Biochemist: The target is a restriction endonuclease: MYRTADELDWEFLGNPGKTAQYRRWFDDPDIGGELRRFASDQDVRVWIKDVPMKEYARAQEGIGNFVPYVRRRFRGADEVVQFFCGAGWSVVPDTVEGKPNHCLATDGNATRYICWGKAGVLKDLIWAALNEAIDSPTRPGIVITTRDGETIPQHVRERHTQLANHCGVDLDHLHRSMIDNPDLTTMP

The starting nanobody, numbered sequentially along its chain, is: QVQLVESGGGMVQPGGSLRLSCAASGFTFSKSYMSWVRRAPGKGPEWVSYISDDSSNILYADSVKGRFTISRDNAKNTLYLQMNSLKPEDTALYYCARVDITDTFKIYWGQGTQVTVSS

Folding the sequences together gives this model.
């Protein structure tokens, strides 16, 4: 599954292309065929999308055990923290998690909650930031991310900032690109 | 060297509750993807539930949704299944399973714990 997703450039594949590939995996005797021994057709379709392909997406963000199995990924939390907090800030070890993507950042004196994701998940990012602010004295940060071939019009970016300001959280926008996974570049 | 040991099974009346546990060893449990699978007498295996390594992604089979709750304690290397509103059709041998979801579906099974729902 993951080699196929890498070859298809999954993060840039449109919905019709993804739908066609989900059908191929469902029909594959070694994937969908094996899963149908244990589950209904509908449960298998949900499982393929919501289990291995969710973990593939997490791995491209540098999260979870499948990072070594994906060819290309984003730079991960260190890029977001360096962009948003600046030089002298680093990711607090073992704090990078998903749903939404987030971490704690520190400069050695202060600690700050940073979460990030696409514009389409801004509700989830605001919710996560506000929940953190209840239990923390620090002002949370939100980073809206874009990928190659994506743009956010300036008026939409301004609206994002206005929403964040009303919530008492900081927000900025970061364009991200994929890099080669160093774990795969060391393999024969 | 992977070991999965299920416990907490037994006999219960319809409408009753049980909590299954699975003690894991021989692998890094906190980085593993886990499932419950059951096998009723004379039938093939049936997937019941799935939980991701950090519990951020949880799925249930339609037959148990709303009645069963999967959870894990990564500090104790333990997987749980809370089973409420039990029905006679839930009678089965319940297996804790570690699932490899990359290139091959390698499933590591425990020995199972018996759940019997009858009057």

Structural biologist: All structures and effects of sequence changes here are computed predictions, not measurements.

Biochemist: What does Y33R + D53N do to the nanobody?

Structural biologist: Predicted affinity falls sharply. In the parent, Y33 in CDR1 hydrogen-bonds to target E55 and lies against target F66, while D53 in CDR2 forms a salt bridge with target R58. The variant cannot be placed reliably, so its contacts offer no explanation. The starting design remains the parent.

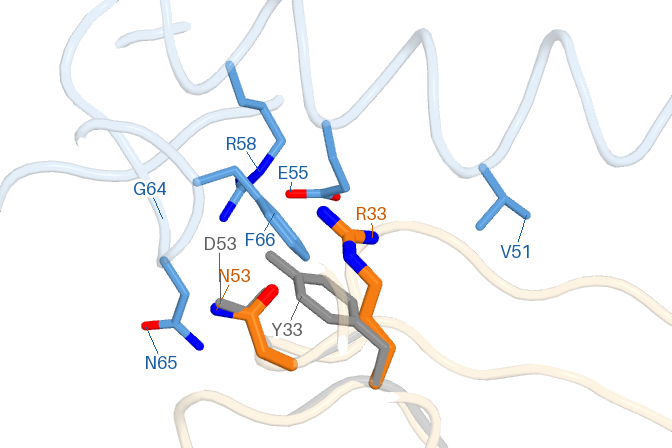
Y33R + D53N is overlaid on the parent's pose near target E55, R58 and F66, with old side chains gray, new ones orange and target residues blue. Each close-up shows one of several predicted models, with close polar atoms joined by dashes; the text follows the consensus of the predictions, so the two can differ.

Biochemist: What about D103Y + F105I in CDR3?

Structural biologist: This pair is expected to enhance affinity and gives the new parent. D103 only grazes the target, whereas Y103 rests against target P188 and makes a backbone hydrogen bond with target M1. Like F105, I105 touches target I31 and L35, but it trades target W47 for E34 and a backbone hydrogen bond with D30. The smaller side chain may let the loop settle closer, though either change could be responsible. Binder D53 also swaps its salt bridge for a hydrogen bond to target N65.

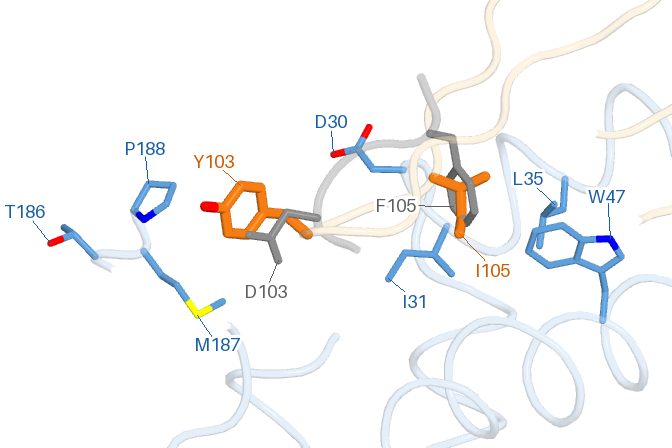
D103Y + F105I is shown with target D30, I31, L35, W47 and P188.

Biochemist: And Y50V in CDR2?

Structural biologist: The modelled interaction gets stronger, and the change is kept. Tyrosine touches target W47 and V51, while valine retains only W47. Binder Y33 picks up target V51, and binder I101 leaves target W47. A compact hydrophobic residue may give its neighbours room to fit better.

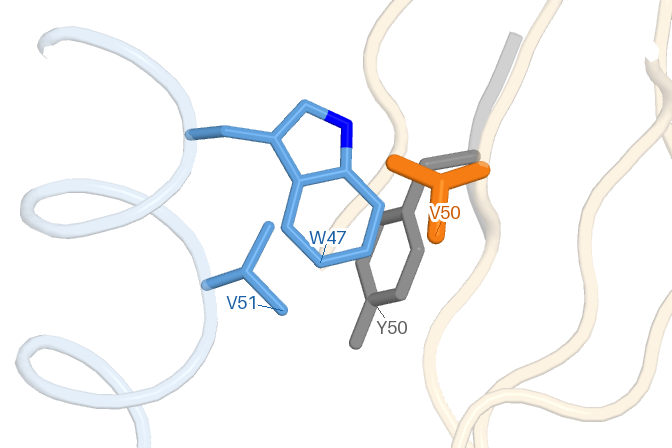
Y50V sits beside target W47 and V51.

Biochemist: How does D54I fare in the same loop?

Structural biologist: It brings a predicted loss, so D54 stays. The aspartate forms a salt bridge with target R58, which isoleucine hardly reaches, and binder N57 also loses a hydrogen bond to target K54. Losing the charge pairing is the likely cost.

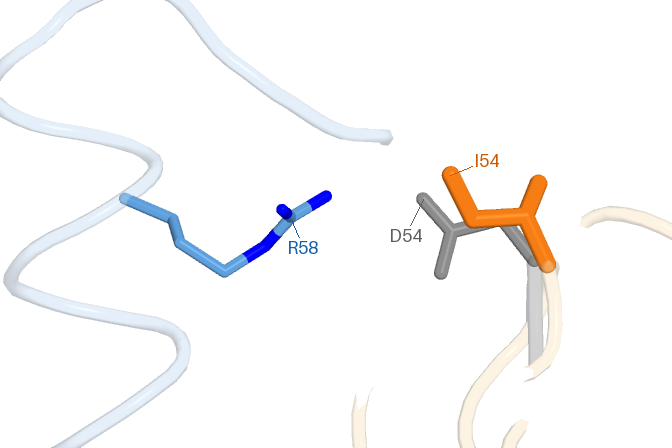
D54I appears next to target R58.

Biochemist: What happens with Y33F + I107K?

Structural biologist: Predicted affinity drops steeply, and the parent stands. Phenylalanine lacks the hydroxyl that Y33 offers target E55, and lysine puts a charge where I107, in CDR3, leans on target F38. Either could hurt, but no dependable structure emerges to distinguish them.

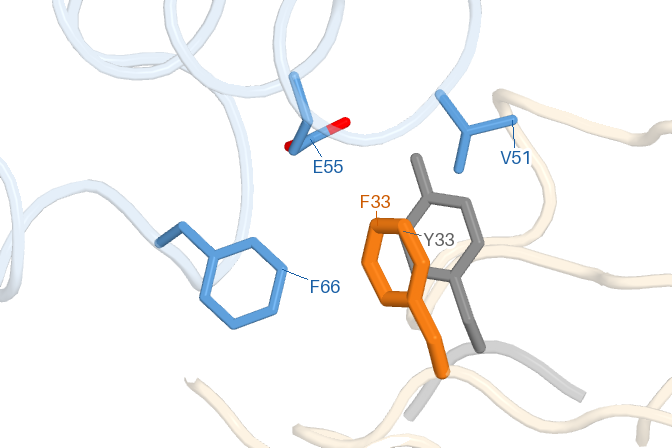
Y33F is drawn with target V51, E55 and F66.

Biochemist: And S30Y + I105K?

Structural biologist: The modelled interaction gets much weaker, so neither is kept. S30 in CDR1 merely brushes target N65, whereas I105 nestles against target I31, E34 and L35. Lysine may suit that partly hydrophobic patch poorly, but the variant's placement is uncertain and S30Y could contribute.

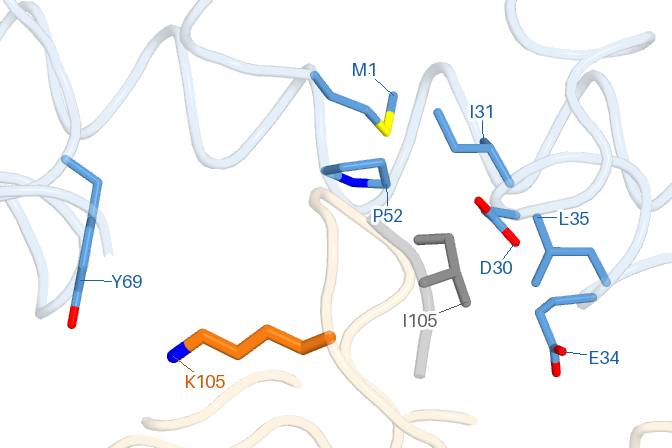
I105K is overlaid on the parent's pose near target D30, I31, E34 and L35.

Biochemist: What comes of D53Y + I101F?

Structural biologist: Predicted affinity rises, and this design becomes the parent. D53 holds a negative charge close to target E55. Tyrosine instead hydrogen-bonds to that glutamate and to the backbone of target N65, while lying against target F66. In CDR3, F101 keeps isoleucine's contacts with target V51, P52, E55 and F66 and adds Y2. Relief of repulsion and fuller packing are both plausible, although their shares cannot be separated.

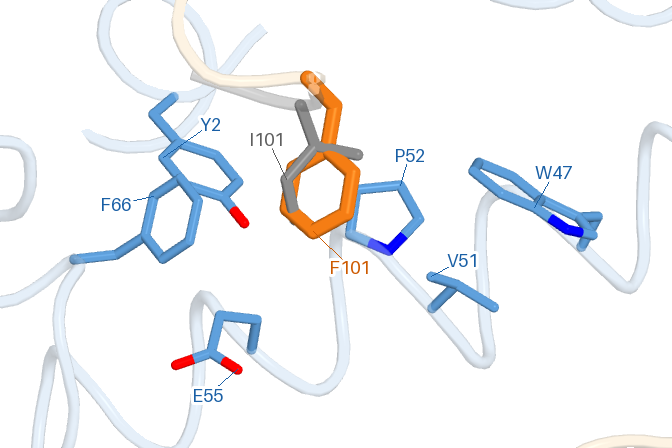
I101F is shown among target Y2, V51, P52, E55 and F66.

Biochemist: How about Y53W + L59N in CDR2?

Structural biologist: Together they are expected to reduce affinity, and both are dropped. Tryptophan still covers target E55, N65 and F66 and reaches G64, but lacks tyrosine's hydrogen bonds. L59 rests on target W47, whereas asparagine only skims target D50 and V51. The cost could lie in lost polar bonds, lost hydrophobic contact or both.

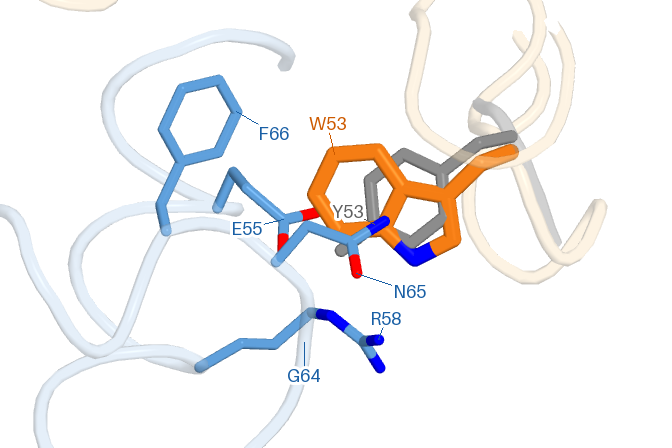
Y53W appears with target E55, G64, N65 and F66.

Biochemist: What is the effect of Y33F + I105Y?

Structural biologist: It is a large predicted loss, leaving the parent in place. Position 33 again gives up the hydroxyl that bonds to target E55, and a bulky tyrosine replaces I105 beside target I31 and L35. The starting design accommodates phenylalanine at 105, so size alone is a doubtful explanation. Without a trustworthy pose, the cause stays open.

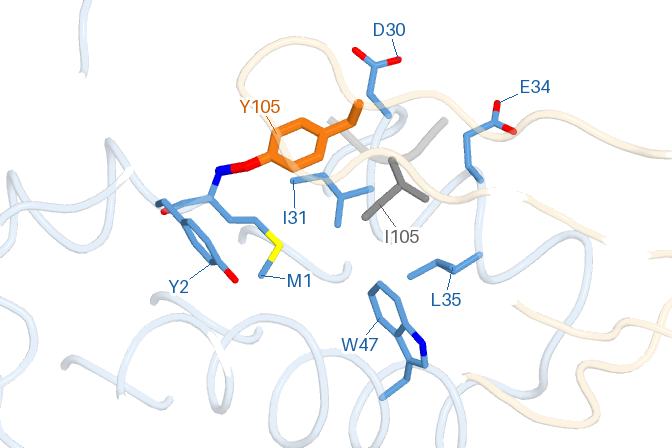
I105Y is drawn near target D30, I31, E34, L35 and W47.

Biochemist: What does I107V do?

Structural biologist: Predicted affinity is essentially unchanged, and the parent keeps I107. Both side chains touch target F38, suggesting that a slightly smaller hydrophobic group does the same job. Binder F101 gains contact with target W47, without evident benefit.

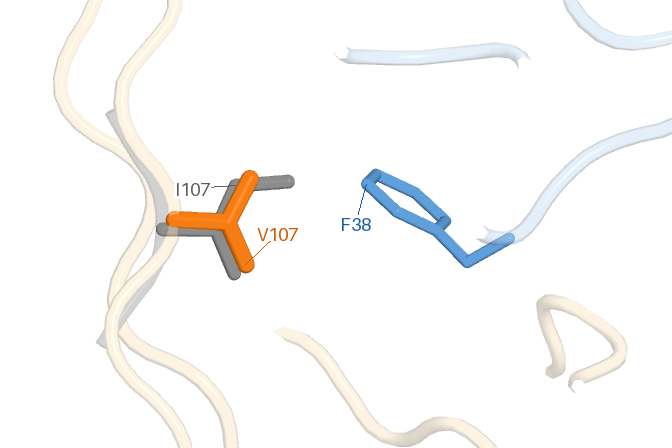
I107V sits beside target F38.

Biochemist: And N57R + Y103W?

Structural biologist: The modelled interaction weakens, so neither is carried forward. In CDR2, arginine preserves asparagine's hydrogen bond to the backbone of target D50 and its contact with target K54, but brings a positive charge near that lysine. Y103 only grazes target M1 and Y69 in this parent, while tryptophan settles against Y69. Repulsion is possible, but the contacts do not clearly explain the loss.

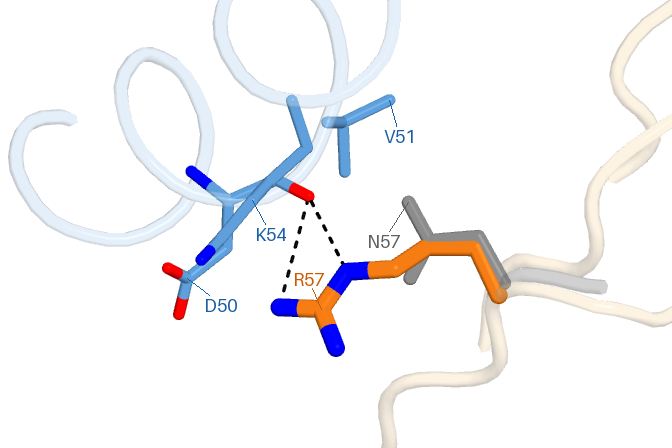
N57R is shown with target D50, V51 and K54.

Biochemist: How does Y33H + T102L turn out?

Structural biologist: Predicted affinity falls a long way, and the parent is retained. Histidine still touches target V51 but loses tyrosine's packing and hydrogen bond with target E55. Binder F101 also loses target V51 and E55. In CDR3, leucine adds target F66 and M187 to threonine's contact with Y69. Disruption around E55 may outweigh that extra packing, though neither change is isolated.

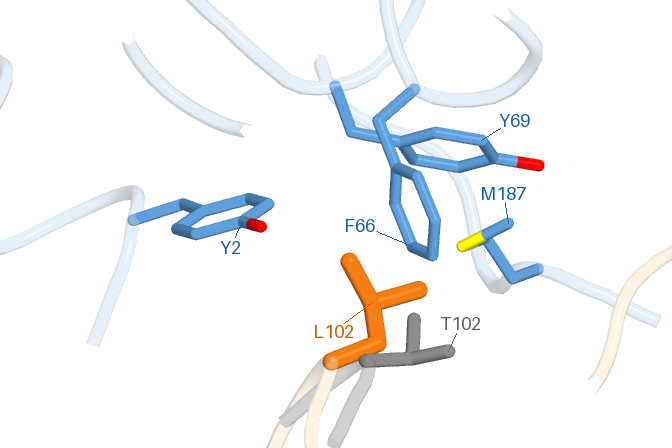
T102L appears among target Y2, F66, Y69 and M187.

Biochemist: What about K31D + N57E?

Structural biologist: The pair is expected to reduce affinity and is set aside. K31 in CDR1 lies against target N65, and aspartate hydrogen-bonds to it instead. E57 gains a salt bridge with target K54 but gives up the bond to the backbone of target D50. That bond may matter more than the new pairing, or the added negative charge may sit poorly near the target's acidic residues.

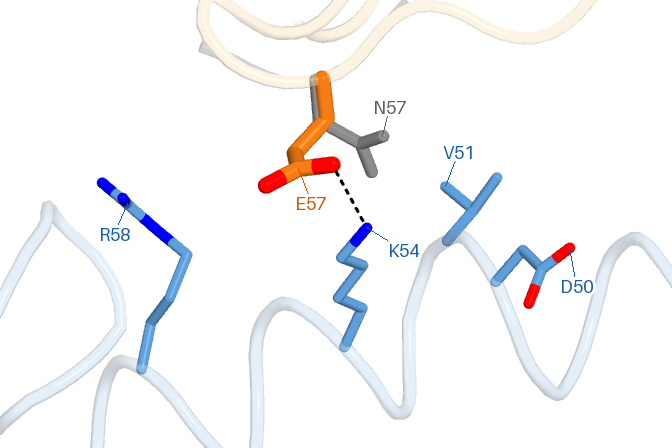
N57E is drawn beside target D50, K54 and R58.

Biochemist: And F101Y + I107K?

Structural biologist: The modelled interaction gets far weaker, and both are dropped. The nanobody shifts: Y101 touches target M187 and P188 instead of the site F101 fills, and K107 finds no stable partner where I107 meets target F38. Binder I105 also loses its backbone bond to target D30. Either a hydroxyl or a charge could unsettle these largely hydrophobic contacts.

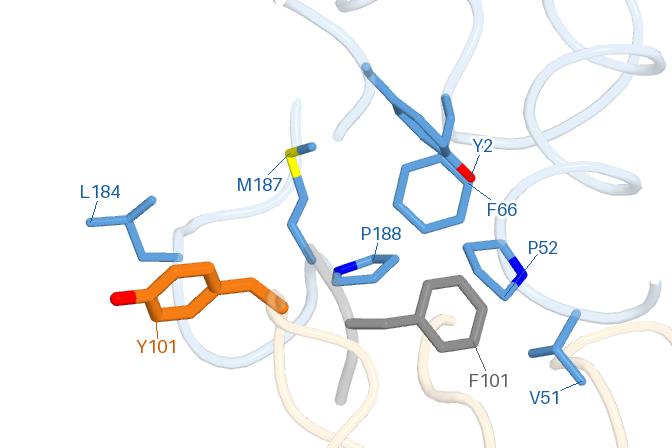
F101Y is shown with target V51, P52, F66, M187 and P188.

Biochemist: What does Y53N do?

Structural biologist: Predicted affinity falls, so Y53 stays. Asparagine just brushes target N65, giving up tyrosine's hydrogen bonds and its packing against target E55, N65 and F66. Binder K31 gains a backbone hydrogen bond to target N65, and binder L59 reaches target D50, without making up the difference. Asparagine is also neutral, so tyrosine seems to offer more than the removal of a charge.

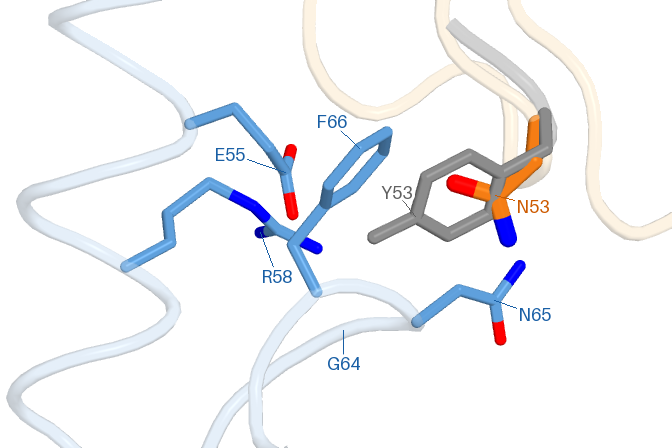
Y53N sits near target E55, N65 and F66.

Biochemist: Which design ranks highest overall?

Structural biologist: The one carrying Y50V + D53Y + I101F + D103Y + F105I, with a confidently modelled interface and predicted affinity far above the start. Its sequence is: QVQLVESGGGMVQPGGSLRLSCAASGFTFSKSYMSWVRRAPGKGPEWVSVISYDSSNILYADSVKGRFTISRDNAKNTLYLQMNSLKPEDTALYYCARVDFTYTIKIYWGQGTQVTVSS

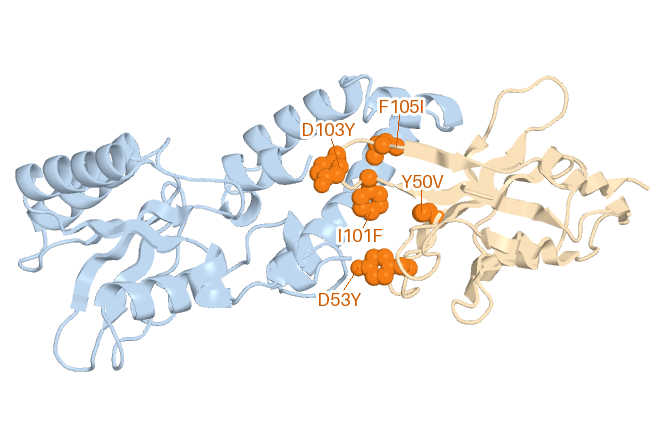
The whole complex shows the target in pale blue and the nanobody in pale orange, with side chains that differ from the start as orange spheres.

Biochemist: What does this target want from a binder?

Structural biologist: The predictions favor aromatic side chains around target V51, E55 and F66: tyrosines at binder positions 33 and 53, both hydrogen-bonding to E55, and phenylalanine at 101. Nearby, they favor a compact valine at 50, aspartate at 54 to pair with target R58, and neutral asparagine at 57 for the backbone of target D50.

Hydrophobic contacts carry much of the rest. Binder I105 meets target I31 and L35, and binder L59 and V99 rest on target W47. Isoleucine or valine at 107 covers target F38, alongside framework residues V37, P45, W47 and W109.

The predictions argue against removing the charge at 54 or shrinking 53 to asparagine. Replacing Y33 or putting lysine at 105 or 107 always accompanies a large predicted loss, although that evidence comes only from paired changes.